# Reshaping a nanobody's interface with a Rothia UPF0102 protein

We start with a nanobody that lies across strands and loops of its target, the UPF0102 protein DIS77_09290 from Rothia, using all three CDRs and part of its framework. Every structure and outcome here comes from computation, not measurement.

The target: MSRTLTDTTPTQVGRWGEDIALTILRCNSYAMLERNWRPHTEPGSEPIRGEIDLVMIDPEMNLVFVEVKTRSSELFGHPLEAISRDKSRKLRALAYAWSRSHDTQDYRSMRIDAVSICGKPQHFTFEHLTGVA

The starting nanobody: QVQLVESGGGVVQPGRSLRLSCAASGFSLIDAISGWYRQAPGKQRELVASILNNAGRTNYADSVKGRFTISRDNSKNTMYLQMNSLKPEDTAVYYCATRLLANAFESGKRHWGQGTQVTVSS

Predicted starting complex, target first:
Amino acid sequence: MSRTLTDTTPTQVGRWGEDIALTILRCNSYAMLERNWRPHTEPGSEPIRGEIDLVMIDPEMNLVFVEVKTRSSELFGHPLEAISRDKSRKLRALAYAWSRSHDTQDYRSMRIDAVSICGKPQHFTFEHLTGVA
Amino acid sequence: QVQLVESGGGVVQPGRSLRLSCAASGFSLIDAISGWYRQAPGKQRELVASILNNAGRTNYADSVKGRFTISRDNSKNTMYLQMNSLKPEDTAVYYCATRLLANAFESGKRHWGQGTQVTVSS
């Protein structure tokens, strides 16, 4: 089966964006704990939908949950300005779910960050906003 | 298979020092965040110190700051806890623990050693 993929699918756009975000964060001394983490649904409990794109440790030993937004165009405004109240609540719920299934004592604190990548793999912009939710 | 083996525990008088060692196998410490935890009888396990092994960045519980030092020797795949000015309140079973930084399969899992007893009494 061929590995040749078009860059027109939403899944392919999101994947290269996450790879770029991870690479740049690692260059800035972040370390990755998890990628694309989904909470386990306990029997008899309501499922928590969604996933955490990246779970990282920053240079100061803080636990950082990173939402990565990738867009091929800037036509629709700044991507980080599109984080709604509902998305913010979802991200916090996912972060707390991760924290309940993992010991977080190793870290000084926890936060949620957003990374925006706009463009194409050969030509893109990168923005990183700390503490967004 | 990840394995952690603690050593160096014992019985000492207040004010003395001990050095704990944690030998790791089945993975390289440089790929992990690691730490020492302790559990006194009837109490919950608590963090003592943690270290991001590749960068050497550390975090300490307030109760041990200035007295305890976490370190590692990546070439020996071993983590250490130097415990100075020991107090009776430091009496506990000490566990080393590690969590592999992300890769394709085992990211995020925490592994524990068997524990080593430290008793501080006169």

Numbering runs sequentially along each chain, without an antibody scheme. In CDR1, I33 nestles against target I57, M61 and Y107. CDR2 and framework residues Y37 and L47 hold the target loop from Q105 to R108, while CDR3 follows the target strand from A31 to L33. Each design swaps residues in the best nanobody so far, which we call the parent.

## L101F

We begin in CDR3, where L101 rests on target A31, and make it phenylalanine. This design ranks far higher and becomes the parent.

F101 keeps the contact with target A31 and also reaches target I57, so the larger ring probably covers this hydrophobic patch more fully. CDR2 adjusts too: L52 takes over from R57 against target P59, and R57 forms a salt bridge with target E60.

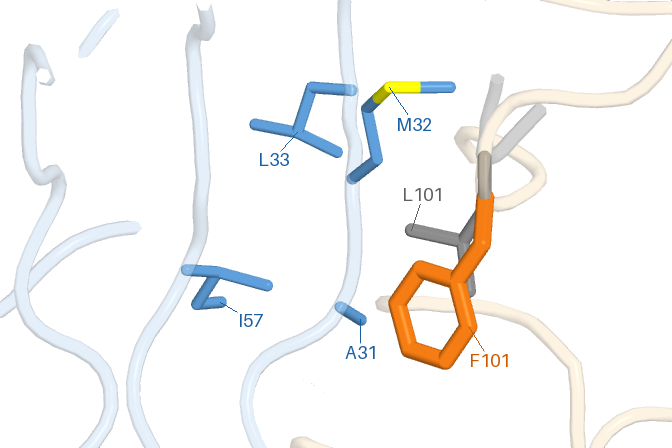
L101F beside target A31 and I57, with the old side chain gray, the new one orange and target residues blue. Throughout, dashed lines are the polar contacts of just the one model drawn; a bond that most other predictions lack is treated as absent in the text.

## T58Y + N59Y

In CDR2, the backbone of T58 hydrogen-bonds to target R108, and N59 lies against target M61 and R108. Both become tyrosine. The predicted loss is large, and we keep the parent. The nanobody can no longer be placed reliably, perhaps because the rings crowd this spot, though this pair cannot tell us which is responsible.

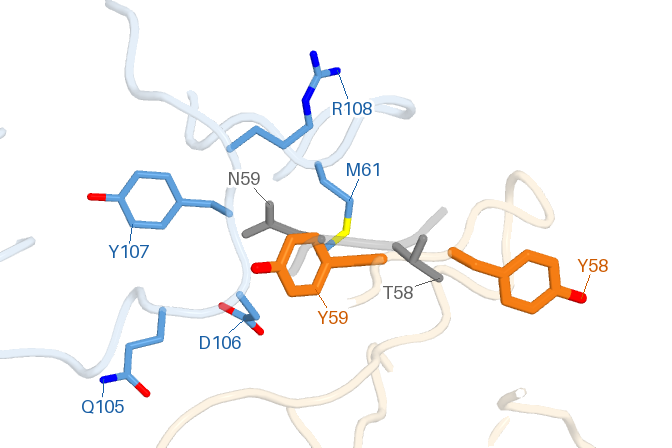
T58Y + N59Y near target M61 and R108.

## N59Y

Now only N59, the neighbour of target M61 and R108, becomes tyrosine. Again the design ranks far lower, with no dependable pose. So this swap suffices for a large loss, plausibly because a ring cannot fit where the small amide sits.

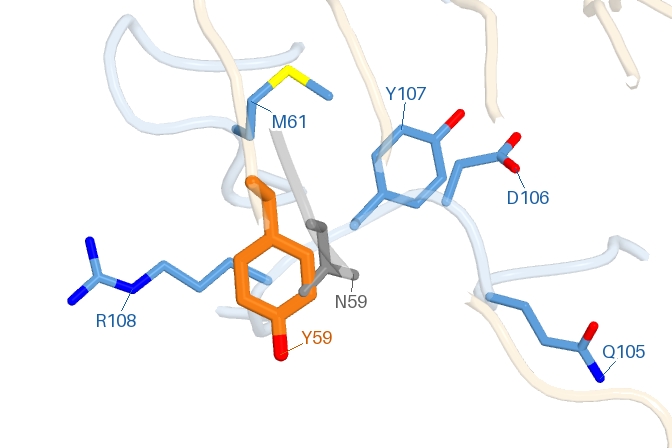
N59Y beside target M61 and Q105 to R108.

## T58Y + A102Y

Here tyrosine replaces T58, with its backbone bond to target R108, and A102 in CDR3. That alanine touches target M32 and L33 and pairs backbones with the methionine. We get a large predicted loss and an uncertain placement. A bulky residue at 102 might push the paired backbones apart, but neither swap is tested alone.

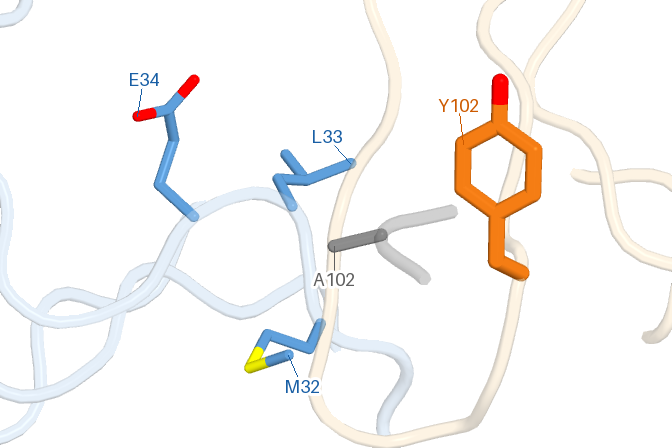
A102Y laid onto the parent's pose, by target M32, L33 and E34.

## S50P + N59S + R99M + R110M

In CDR2, S50 hydrogen-bonds to the backbone of target D106, and N59 meets target M61 and R108. In CDR3, R99 leans on target L33, and R110 forms a salt bridge with target D106.

With all four swapped, the design ranks far lower and finds no settled position. Proline lacks serine's hydroxyl and methionine lacks arginine's charge, so a weakened hold on target D106 is one likely cause.

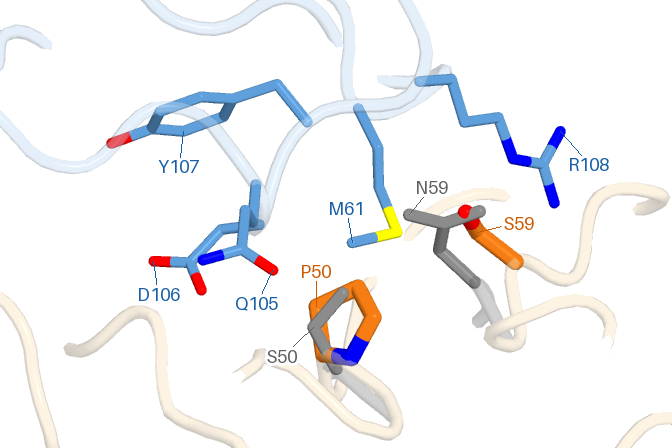
S50P + N59S laid onto the parent's pose, near target M61, D106 and R108.

## S50F + L52H + A102M + R110F

Phenylalanines replace S50 and R110, both partners of target D106. Histidine replaces L52, which sits among target I57, P59 and M61, and methionine replaces A102 beside target M32 and L33.

The result is a large predicted loss, without trustworthy contacts to inspect. The chemistry suggests a mismatch: greasy rings face an aspartate, while a polar ring faces a hydrophobic patch.

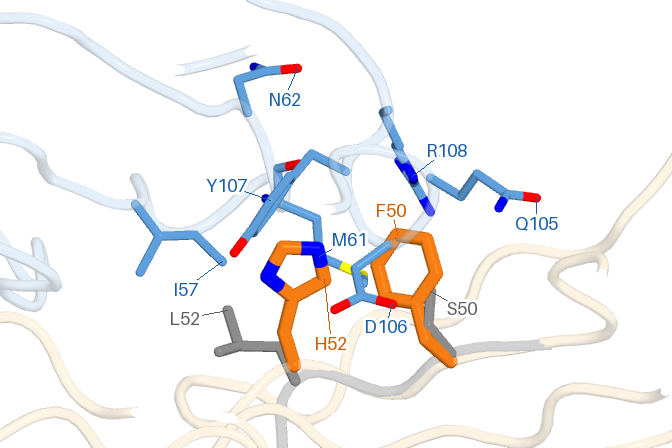
S50F + L52H laid onto the parent's pose, near target I57, M61 and D106.

## N59W

We return to N59, against target M61 and R108, and put in tryptophan. This ranks far below the parent, and its placement is unclear. Tyrosine and tryptophan have now each lost on their own here, which suggests limited room.

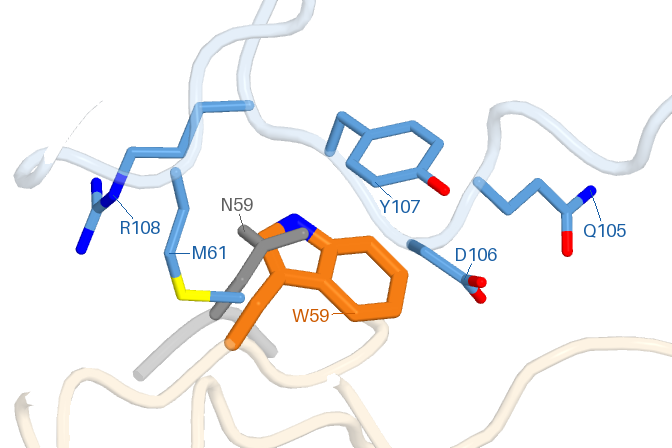
N59W beside target M61 and R108.

## R99F + F101L

This pair moves the ring within CDR3: R99, on target L33, becomes phenylalanine, and F101, on target A31 and I57, reverts to leucine. A large predicted loss follows, with no reliable pose. Undoing the earlier gain at 101 could account for it, so we learn little about R99F itself.

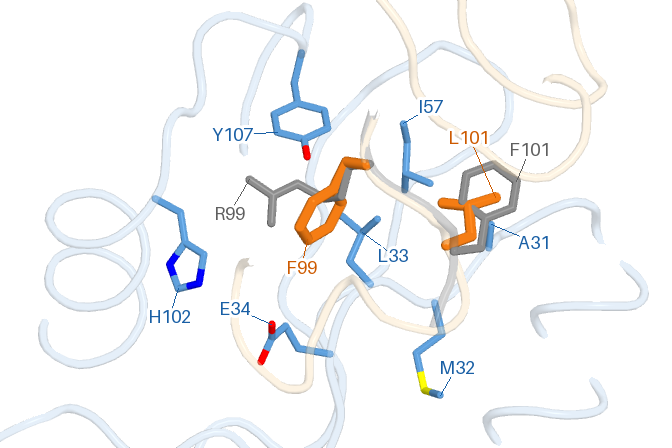
R99F + F101L laid onto the parent's pose, near target A31, L33 and I57.

## A32S + I33L + A55G + R57G

In CDR1, A32 has no lasting contact, while I33 touches target I57, M61 and Y107. In CDR2, A55 grazes target P59, and R57 lies along target E60 and M61, pairing with the glutamate's charge. The swapped design ranks lower, so the parent stays.

L33 keeps the isoleucine's partners and adds target D106, while S32 and G55 hold nothing steadily. G57 bonds backbone to backbone with target P59, but the arginine's packing and salt bridge are gone. That, or a looser glycine-rich loop, may explain the decline.

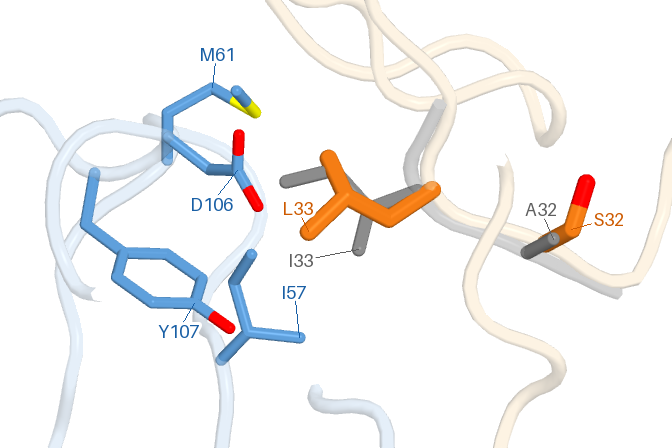
A32S + I33L with target I57, M61, D106 and Y107.

## N103V + A104G

Further along CDR3, neither N103 nor A104 touches the target consistently. They become valine and glycine. This brings a predicted gain, and both swaps join L101F in the parent.

The backbone of V103 hydrogen-bonds to target R26, G104 brushes target M32 and R35, and the unchanged F105 now settles on target R35 and N36. The benefit probably comes from a reshaped loop, though we cannot divide it between the swaps.

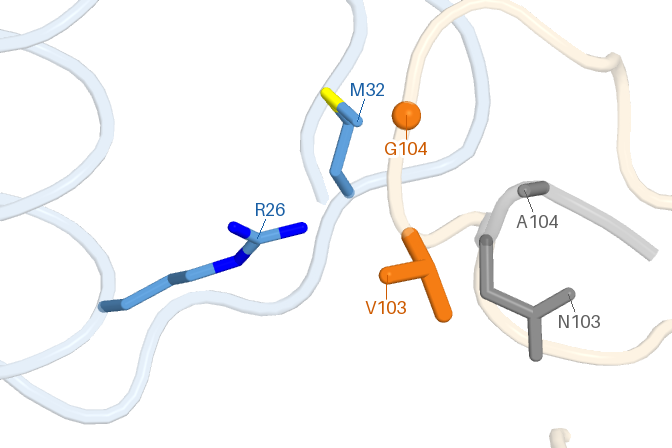
N103V + A104G near target R26 and M32.

## S50I + R57Y

Isoleucine replaces S50, which bonds to the backbone of target D106, and tyrosine replaces R57, the salt-bridge partner of target E60. The design ranks far lower.

I50 still touches target D106, but without the hydrogen bond. Y57 bonds to the backbone of target S29 and lies on target D58, P59 and M61, while binder I33 and L52 both let go of target M61. The new contacts apparently fail to repay those lost.

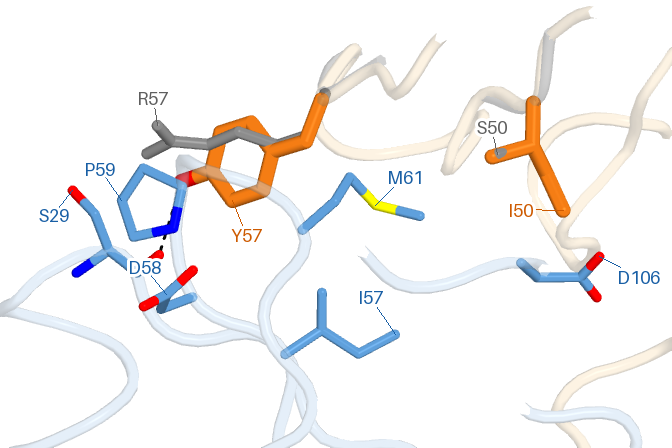
S50I + R57Y near target S29, P59 and D106, with the parent laid onto the new pose.

## R99G + F101R

Next, R99 on target L33 becomes glycine, and F101 on target A31 becomes arginine. We see a large predicted loss, and the pose is unresolved. Removing one side chain and putting a charge on a hydrophobic patch could both contribute.

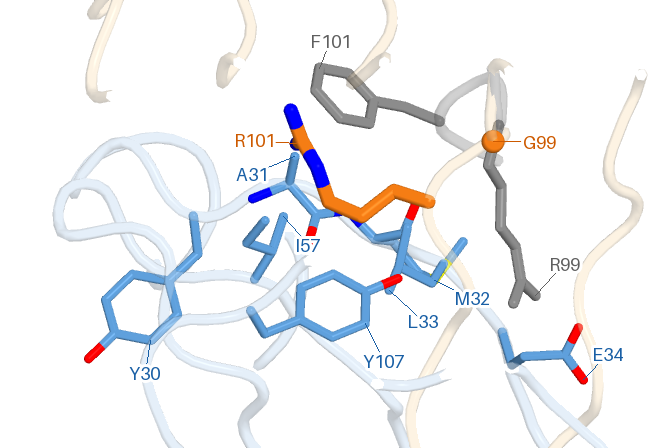
R99G + F101R laid onto the parent's pose, near target A31, L33 and I57.

## F101W + S107R

This time F101, on target A31, grows to tryptophan, while S107 in CDR3, hydrogen-bonded to target E34, becomes arginine. The pair ranks far lower and yields no convincing placement. Arginine near glutamate looks attractive on charge alone, but either new side chain may be too large.

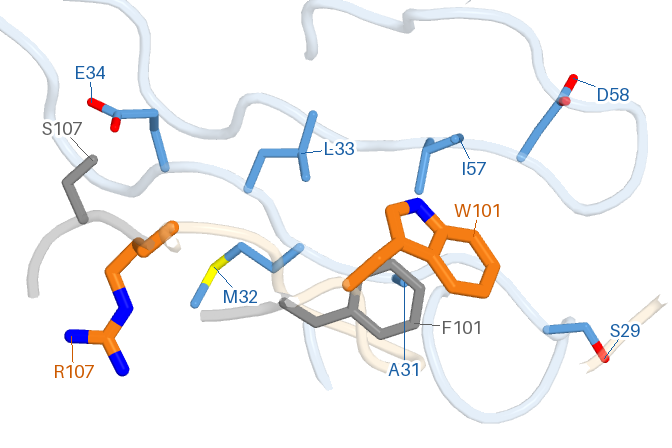
F101W + S107R laid onto the parent's pose, near target A31, E34 and I57.

## L52Y + N59G + F105D + S107F

In CDR2, L52 touches target I57, P59 and M61, and N59 meets target M61, R108 and the backbone of Q105. In CDR3, F105 rests on target R35 and N36, and S107 bonds to target E34. Swapping all four gives a large predicted loss. With both loops altered and no dependable pose, we cannot assign the cause.

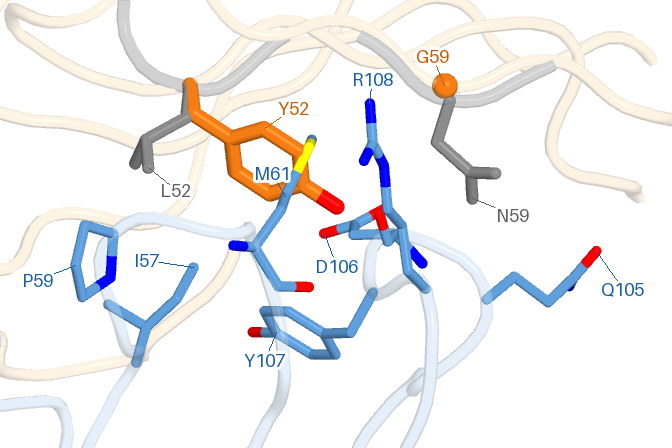
L52Y + N59G laid onto the parent's pose, near target P59, M61 and R108.

## F105Y

This swap adds a hydroxyl to F105, the ring on target R35 and N36. The design ranks about level, and the parent keeps phenylalanine. Y105 preserves that packing and adds a hydrogen bond to target R35. Perhaps the bond merely replaces ones made with water, leaving little net benefit.

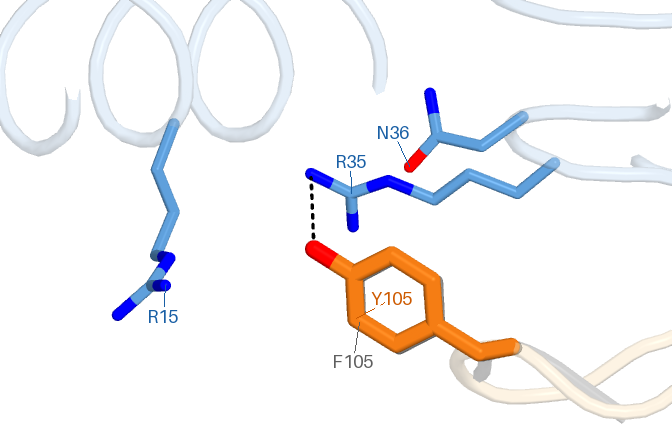
F105Y with target R15, R35 and N36.

## T58I + N59H + S107Y + R110K

All four old residues make hydrogen bonds: T58 to target R108, N59 to target Q105, S107 to target E34, and R110 to target D103, alongside its salt bridge with target D106. The swapped design ranks far lower.

Yet the new tyrosine touches target L33, E34, W98 and H102 and bonds to the target's own Y107, and K110 pairs with target D103 and D106. Against that, I58 and H59 lack the old hydrogen bonds, and R99 leaves target L33. Those losses may matter, but the contacts do not readily explain so large a drop.

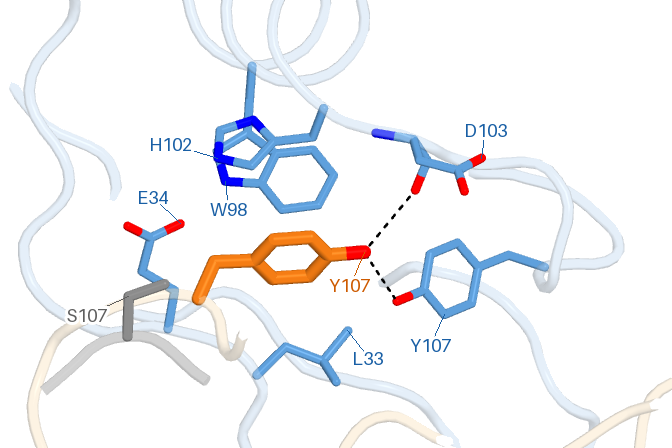
S107Y among target L33, E34, W98, H102 and Y107.

## S50Y

Now S50 alone, tucked against target D106 and bonded to its backbone, becomes tyrosine. The predicted loss is large, and no clear pose emerges. Tyrosine also has a hydroxyl, but carries it beyond a bulky ring, probably too far out for the same bond.

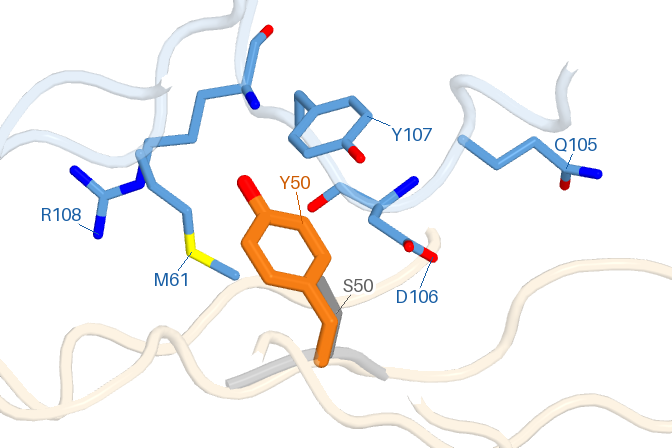
S50Y laid onto the parent's pose, beside target D106 and Y107.

## N53G + A55T + R57M + S107P

In CDR2, N53 has no regular partner, A55 only skims target P59, and R57 lies on target E60 and M61 with its salt bridge. In CDR3, S107 bonds to target E34. With these four swapped, the design ranks higher and replaces the parent.

T55 now presses on target P59 and hydrogen-bonds to its backbone. M57 stretches across target E60, M61 and R108, P107 rests on target E34, and G53 stays free. Closer packing, perhaps with better loop shapes, seems to outweigh the lost salt bridge and serine bond, although no single swap can take the credit.

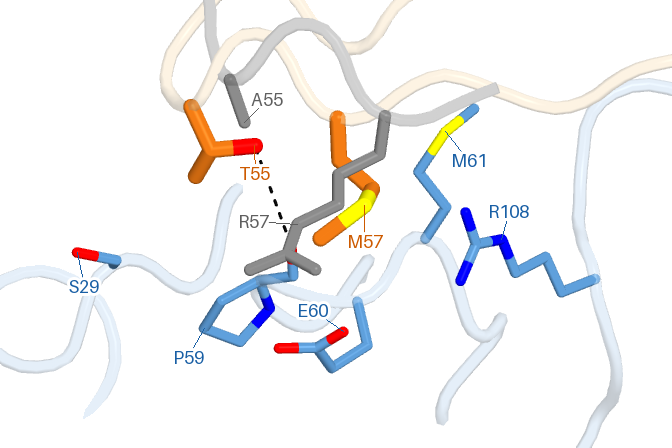
A55T + R57M near target P59, E60, M61 and R108.

## N53G + A55T + R57M + L101F + N103V + A104G + S107P

Together, the retained swaps give the best design overall, which ranks far higher than the start and has a confidently predicted interface.

Its sequence: QVQLVESGGGVVQPGRSLRLSCAASGFSLIDAISGWYRQAPGKQRELVASILGNTGMTNYADSVKGRFTISRDNSKNTMYLQMNSLKPEDTAVYYCATRLFAVGFEPGKRHWGQGTQVTVSS

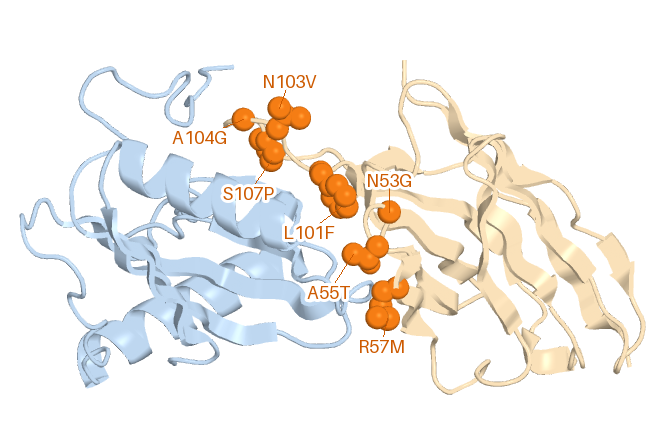
The final complex, with the target pale blue, the nanobody pale orange and side chains that differ from the start as orange spheres.

So what does this target want from a binder? First, the predictions favor well-fitted hydrophobic cover for target A31, I57 and M61, supplied by binder I33, L52 and F101. Phenylalanine over leucine at 101 is the clearest single gain, while tryptophan and arginine there appear only in losing combinations.

Second, they favor keeping the polar hold on the target loop from D103 to R108. On the binder, that means compact S50 and N59, positively charged R110, framework Y37, and the backbones of L47 and T58.

Third, they favor loops that follow the surface closely. In CDR3, small A102 pairs with the target strand, R99 reaches target L33 and E34, and V103 with G104 appears to bring a ring at 105, either phenylalanine or tyrosine, onto target R35. Binder G53, T55, M57 and P107 are favored as a group, in which the salt bridge to target E60 is dispensable.

The predictions argue most directly against tyrosine at binder position 50 and large aromatics at 59, and more tentatively against bulk at 102 or removing the charge at 110. They favor added contacts that leave the existing fit intact.